How does a small protein grip a surface where exposed hydrophobic side chains lie among acidic ones? It has to cover the oily groups without stranding charges away from water. That is the problem posed by this site on a Knr4/Smi1-like domain-containing protein from Microlunatus parietis.

Target sequence: MLEVDAREPASELQIAEVESALGFQLPEAYRSWLKATNGAEVPQDTPVPGTEGNGLFSEFEPVERLPMVRAYEGSDVIPRDYVAVNIGDGGAVAIKVRGDDIGSVWWADFDQAELLGIADGSSQEIMRRLADNWDEFLALDFED

Starting minibinder, 64 residues: SKREDRKIVYNLFVELWDSKEKNGFSKEQLEKKKEKMIETLKEEKVDVDLEKFEKKADIIIDLP

However plausible they look, the structures and binding effects here are computed, not measured. Each trial mutates the reference, meaning the best binder so far.

Problem: What happens when R6W and I60W put tryptophans into helices 1 and 3?

Solution: The modelled interaction gets much weaker. W6 still touches target F110 but loses arginine's salt bridges to D111 and E114, while W60 keeps target M68 and loses A71. Lost charge pairing is a likely cost, though either mutation could be responsible.

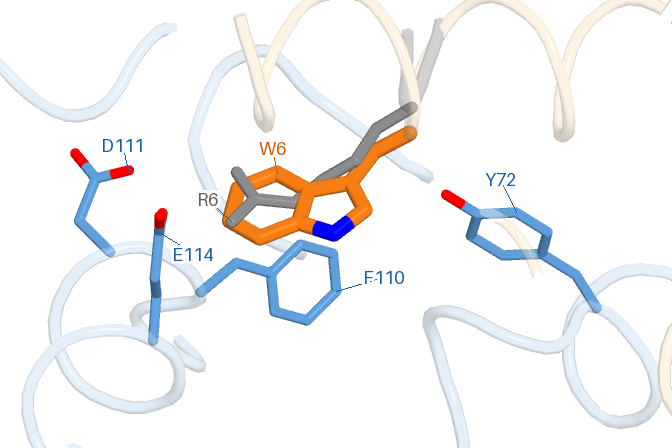
R6W beside target Y72, F110, D111 and E114, with the old side chain gray, the new one orange and target residues blue. Only one of the repeated predictions is pictured each time, with dashes for its possible hydrogen bonds; the description keeps to bonds found in a majority of the models.

Problem: How do E21K and N23Y in helix 1 fare with K33I in helix 2?

Solution: They are predicted to boost binding, and all three enter the reference. None makes steady contact with the target. Binder W17 gains a hydrogen bond to the backbone of target E64, so the benefit may be indirect.

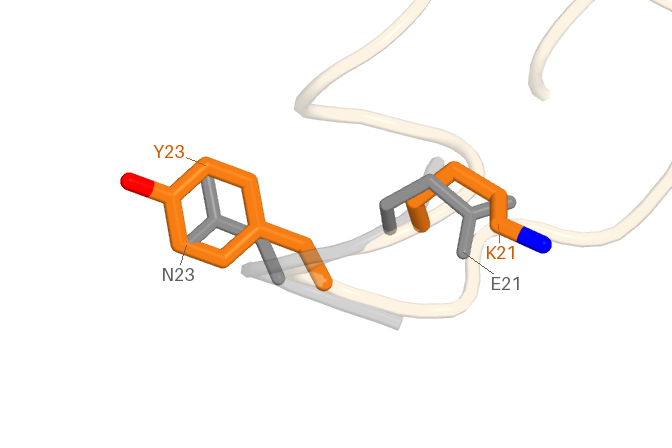
E21K and N23Y, with no target residue close enough to draw.

Problem: What do R6F and Y10F do in helix 1?

Solution: Predicted binding diminishes sharply. F6 lies against target Y72, I87 and F110 but cannot pair with D111 or E114. F10 retains its packing but, lacking a hydroxyl, loses the hydrogen bond to target E61. Extra hydrophobic contact apparently cannot replace these polar links.

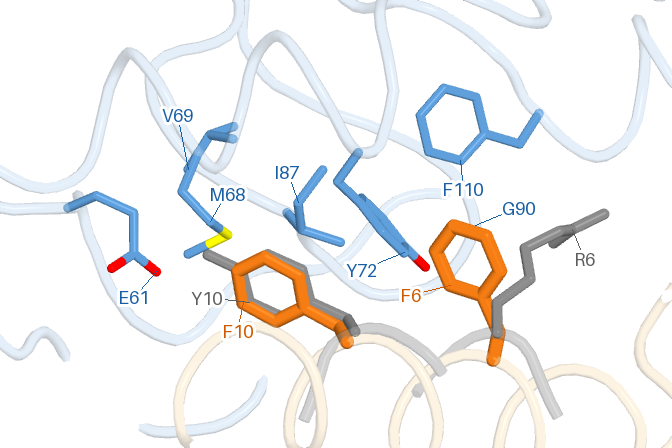
Y10F and R6F among target E61, M68, Y72, I87 and F110.

Problem: What follows from two charge reversals, E31R in helix 2 and K45E in a loop?

Solution: The modelled interaction is essentially unchanged, and the reference stands. Neither position engages the target steadily, before or after.

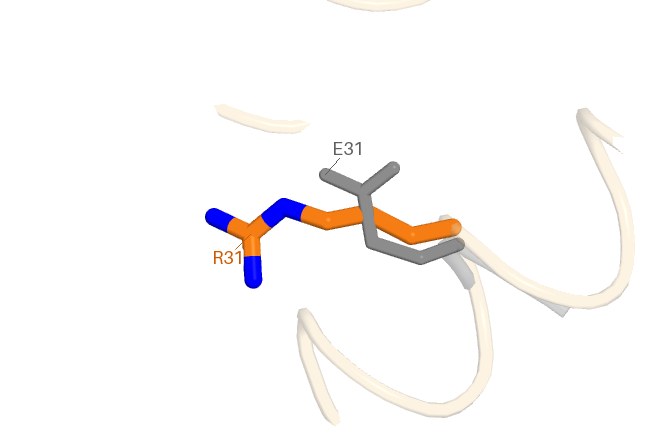
E31R, with no target residue near enough to show.

Problem: How does the binder respond to K2R, F13L and K56R?

Solution: Its modelled interaction becomes far weaker. R2 adds a salt bridge to target E114, and R56 preserves lysine's contacts. However, L13 loses target M68, and binder W17 loses its bond to target E64. Branched leucine may fit poorly, but this trial cannot separate the mutations.

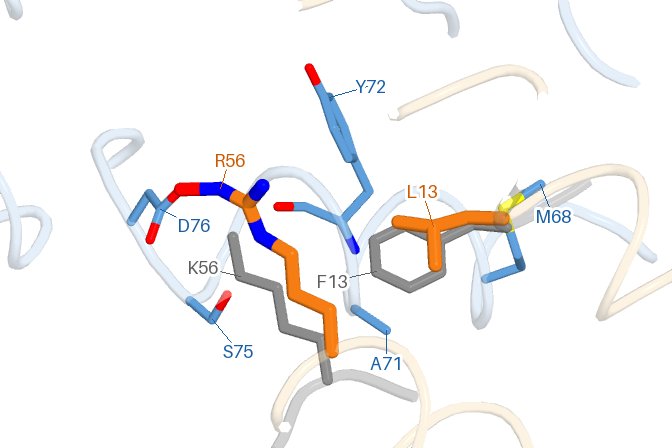
K56R and F13L near target M68, A71, Y72 and D76.

Problem: What about E39Q in helix 2 with K55R in helix 3?

Solution: The modelled interaction gets stronger, making this the reference. Neither the old nor the new side chains have a steady target partner, so contacts do not explain the gain.

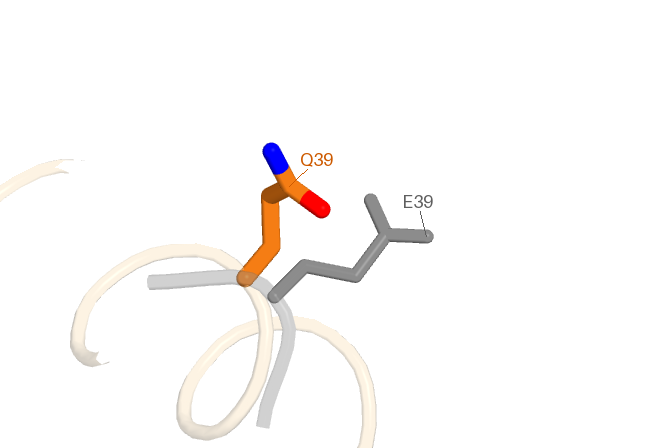
E39Q, with no target residue within drawing distance.

Problem: Where do K2R, F13H and K52Y lead?

Solution: They are predicted to diminish binding greatly. Y52 gives up the salt bridge to target D76, H13 keeps only target Y72, and R2 merely grazes target E114. The missing charge pair and the more polar ring at position 13 may both matter.

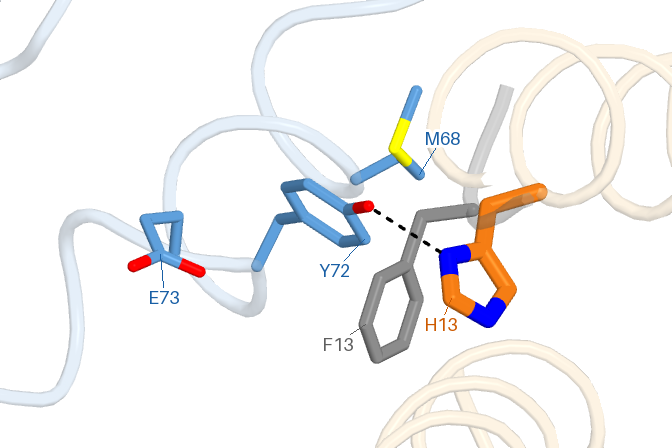
F13H beside target M68, Y72 and E73.

Problem: What if F13L and W17Y shrink two side chains in helix 1?

Solution: A much weaker modelled interaction results. Y17 retains tryptophan's partners, target E64, R65 and M68, while L13 keeps target Y72 but loses M68 and E73. Both trials containing F13L fare badly, which casts suspicion on leucine without isolating it.

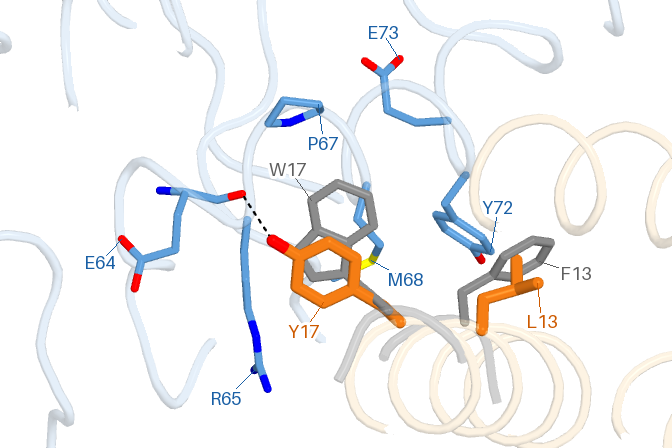
W17Y and F13L facing target E64, R65, M68, Y72 and E73.

Problem: What comes of neutralizing two helix 1 charges with R3N and D18L?

Solution: Binding is predicted to diminish steeply. Binder R3 hydrogen-bonds to the backbones of target N54 and D89 and pairs with D89 and D111, whereas the shorter asparagine hardly reaches this patch. L18 also forfeits the salt bridge to target R65. Either loss could be costly.

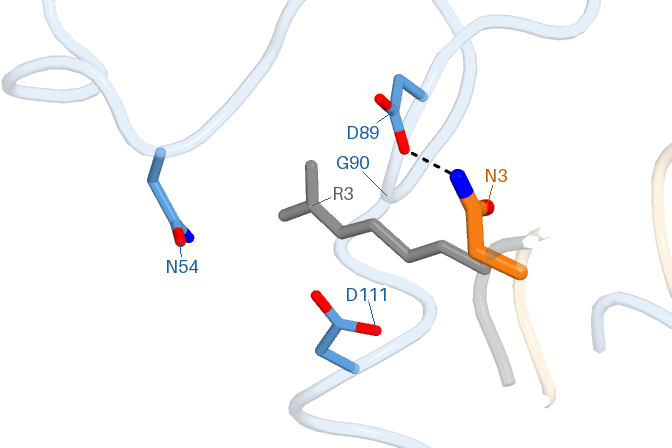
R3N near target N54, D89, G90 and D111.

Problem: How does F13M perform alongside K45E?

Solution: The pair is predicted to boost binding and joins the reference. E45 has no steady target contact and appeared in a neutral trial, which tentatively points to methionine. Like leucine and histidine, M13 keeps only target Y72, so contacts alone do not explain the difference. Its flexible, unbranched chain may settle more comfortably.

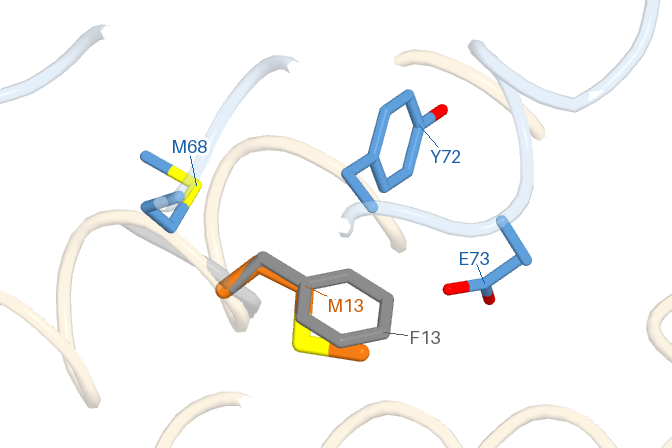
F13M with target M68, Y72 and E73.

Problem: What is the effect of R3E with F53Y?

Solution: The modelled interaction weakens greatly. E3 loses arginine's hydrogen bonds and puts a negative charge beside target D89 and D111, which probably repel it. In helix 3, Y53 loses phenylalanine's glancing contact with target E73.

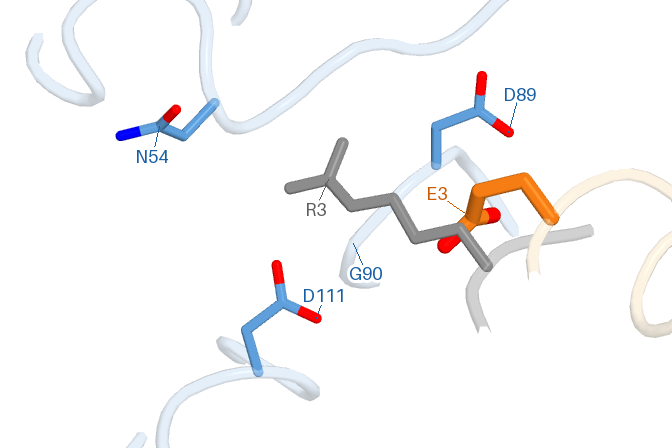
R3E beside target N54, D89, G90 and D111.

Problem: How do Y10Q, M13R and L63F work together?

Solution: Predicted binding is greatly diminished. The binder cannot be placed reliably, so its new contacts are unknown. In the reference, these positions cover target P67, M68, V69, Y72 and I87, a largely hydrophobic surface that glutamine and arginine plausibly suit poorly.

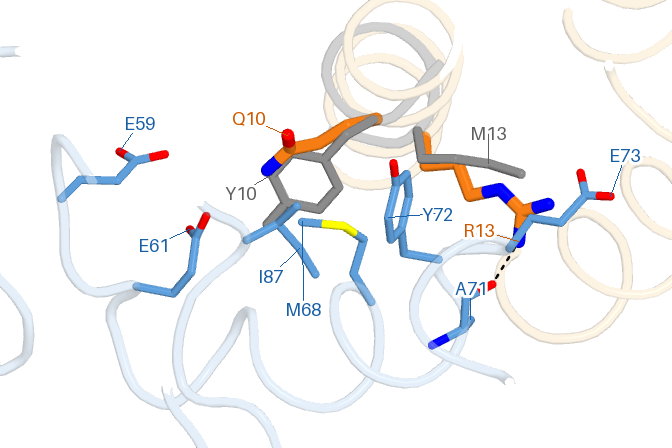
Y10Q and M13R with target E61, M68, Y72, E73 and I87.

Problem: What do K52W and I60R bring to helix 3?

Solution: The modelled interaction is far weaker, with no trustworthy bound arrangement. Tryptophan cannot reproduce lysine's salt bridge to target D76, and arginine brings charge where isoleucine rested on target M68 and A71. Both are plausible mismatches.

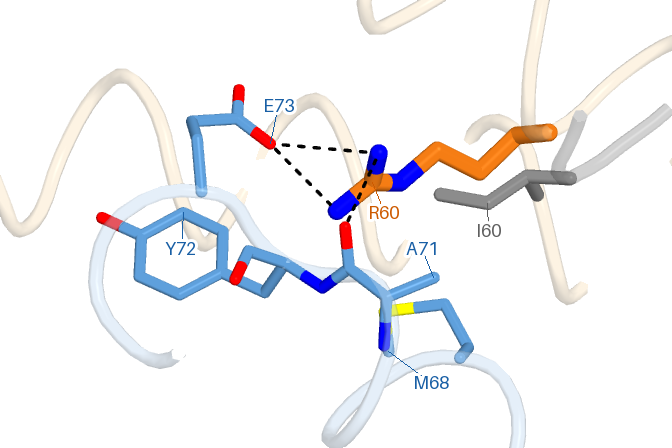
I60R near target M68, A71, Y72 and E73.

Problem: What happens when F53Y is paired with R3G?

Solution: The modelled interaction gets weaker. Glycine removes arginine's polar network, although Y53 now meets target Y72 and binder K7 gains links to target E59 and I87. The R3E design differs only at position 3 and fares worse, suggesting that an acid there costs more than a missing side chain.

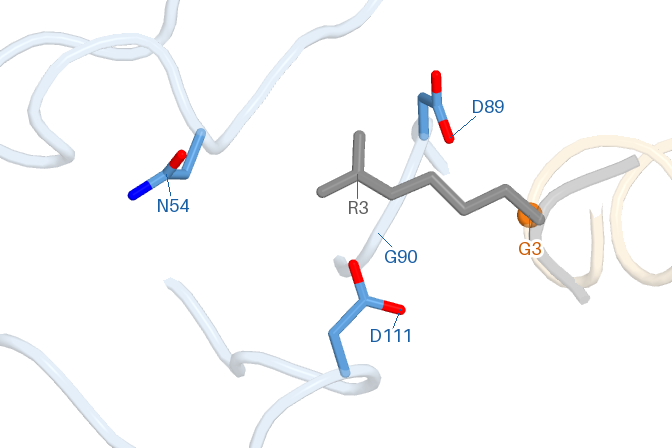
R3G with target N54, D89, G90 and D111.

Problem: How do the conservative mutations V9I, D18E and I60L fare?

Solution: They are predicted to diminish binding. I9 sits more closely against target Y72 and E73, and E18 still pairs with target R65. But L60 loses target A71 and binder L63 leaves target P67, hinting that shape matters near the end of helix 3.

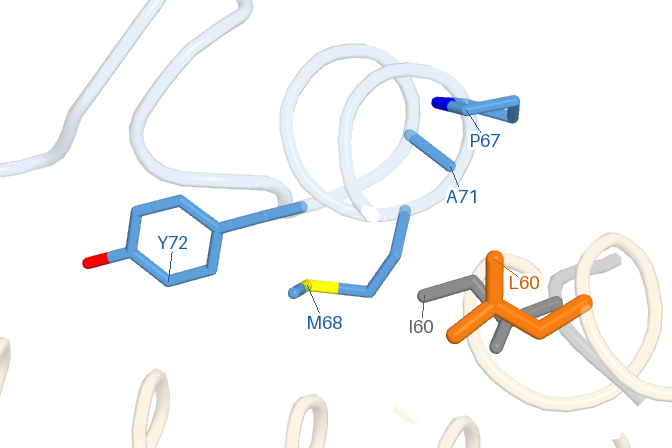
I60L beside target P67, M68, A71 and Y72.

Problem: What if R3L and K56I trade positive charges for hydrocarbon?

Solution: The modelled interaction becomes much weaker, and the binder's placement is uncertain. Neither new side chain can form the former salt bridges, to target D111 and D76 respectively, which probably contributes.

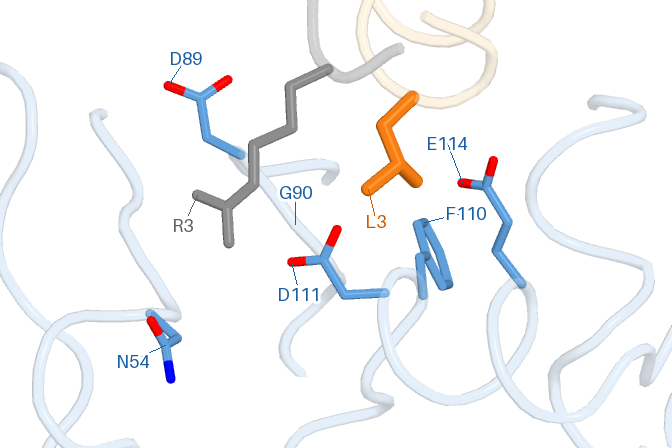
R3L among target N54, D89, G90, F110, D111 and E114.

Problem: What do K2S and L63I do at the binder's two ends?

Solution: Binding is predicted to diminish substantially. S2 hydrogen-bonds to target E114 and I63 still touches target P67, so local contacts explain little. Elsewhere, binder Y10 loses target V69, and binder K52 and K56 lose target E73, perhaps reflecting a shifted fit.

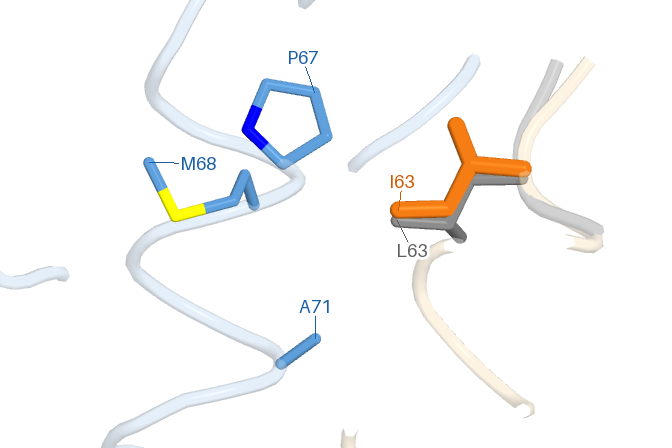
L63I near target P67, M68 and A71.

The best design overall carries F13M, E21K, N23Y, K33I, E39Q, K45E and K55R. Its interface is confidently predicted, and its modelled interaction is far stronger than the starting binder's.

Final sequence: SKREDRKIVYNLMVELWDSKKKYGFSKEQLEKIKEKMIQTLKEEEVDVDLEKFERKADIIIDLP

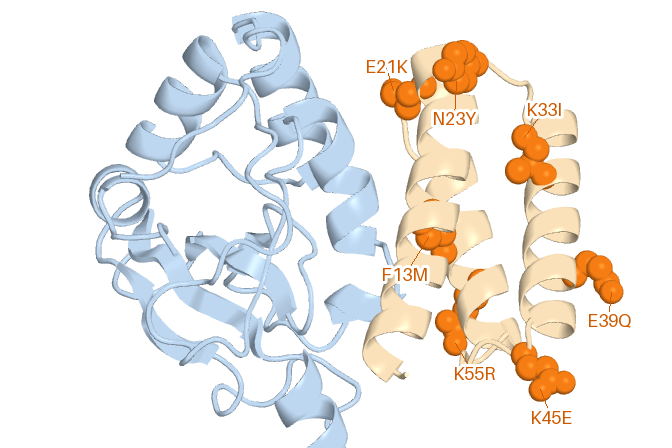
The final complex, with the target pale blue, the binder pale orange and side chains that differ from the start as orange spheres.

The predictions favor a hydrophobic center bordered by complementary charges. In helix 1, they favor R3 reaching target N54, D89 and D111, R6 beside target F110 and D111, and D18 opposite target R65. In helix 3, K52 and K56 supply positive charge for target D76.

In the center, the favored binder uses Y10 both to cover the target's hydrophobic patch and to hydrogen-bond to its E61. It sets flexible M13 on target Y72, broad W17 over target R65 and M68, I60 against target M68 and A71, and L63 on target P67.

Because mutations come in groups, individual preferences remain inferences. Still, the predictions argue against an acid at position 3, trading salt bridges for hydrophobic bulk, or putting charge into the center. Even conservative interface swaps can cost, while most retained mutations lie outside the contact surface.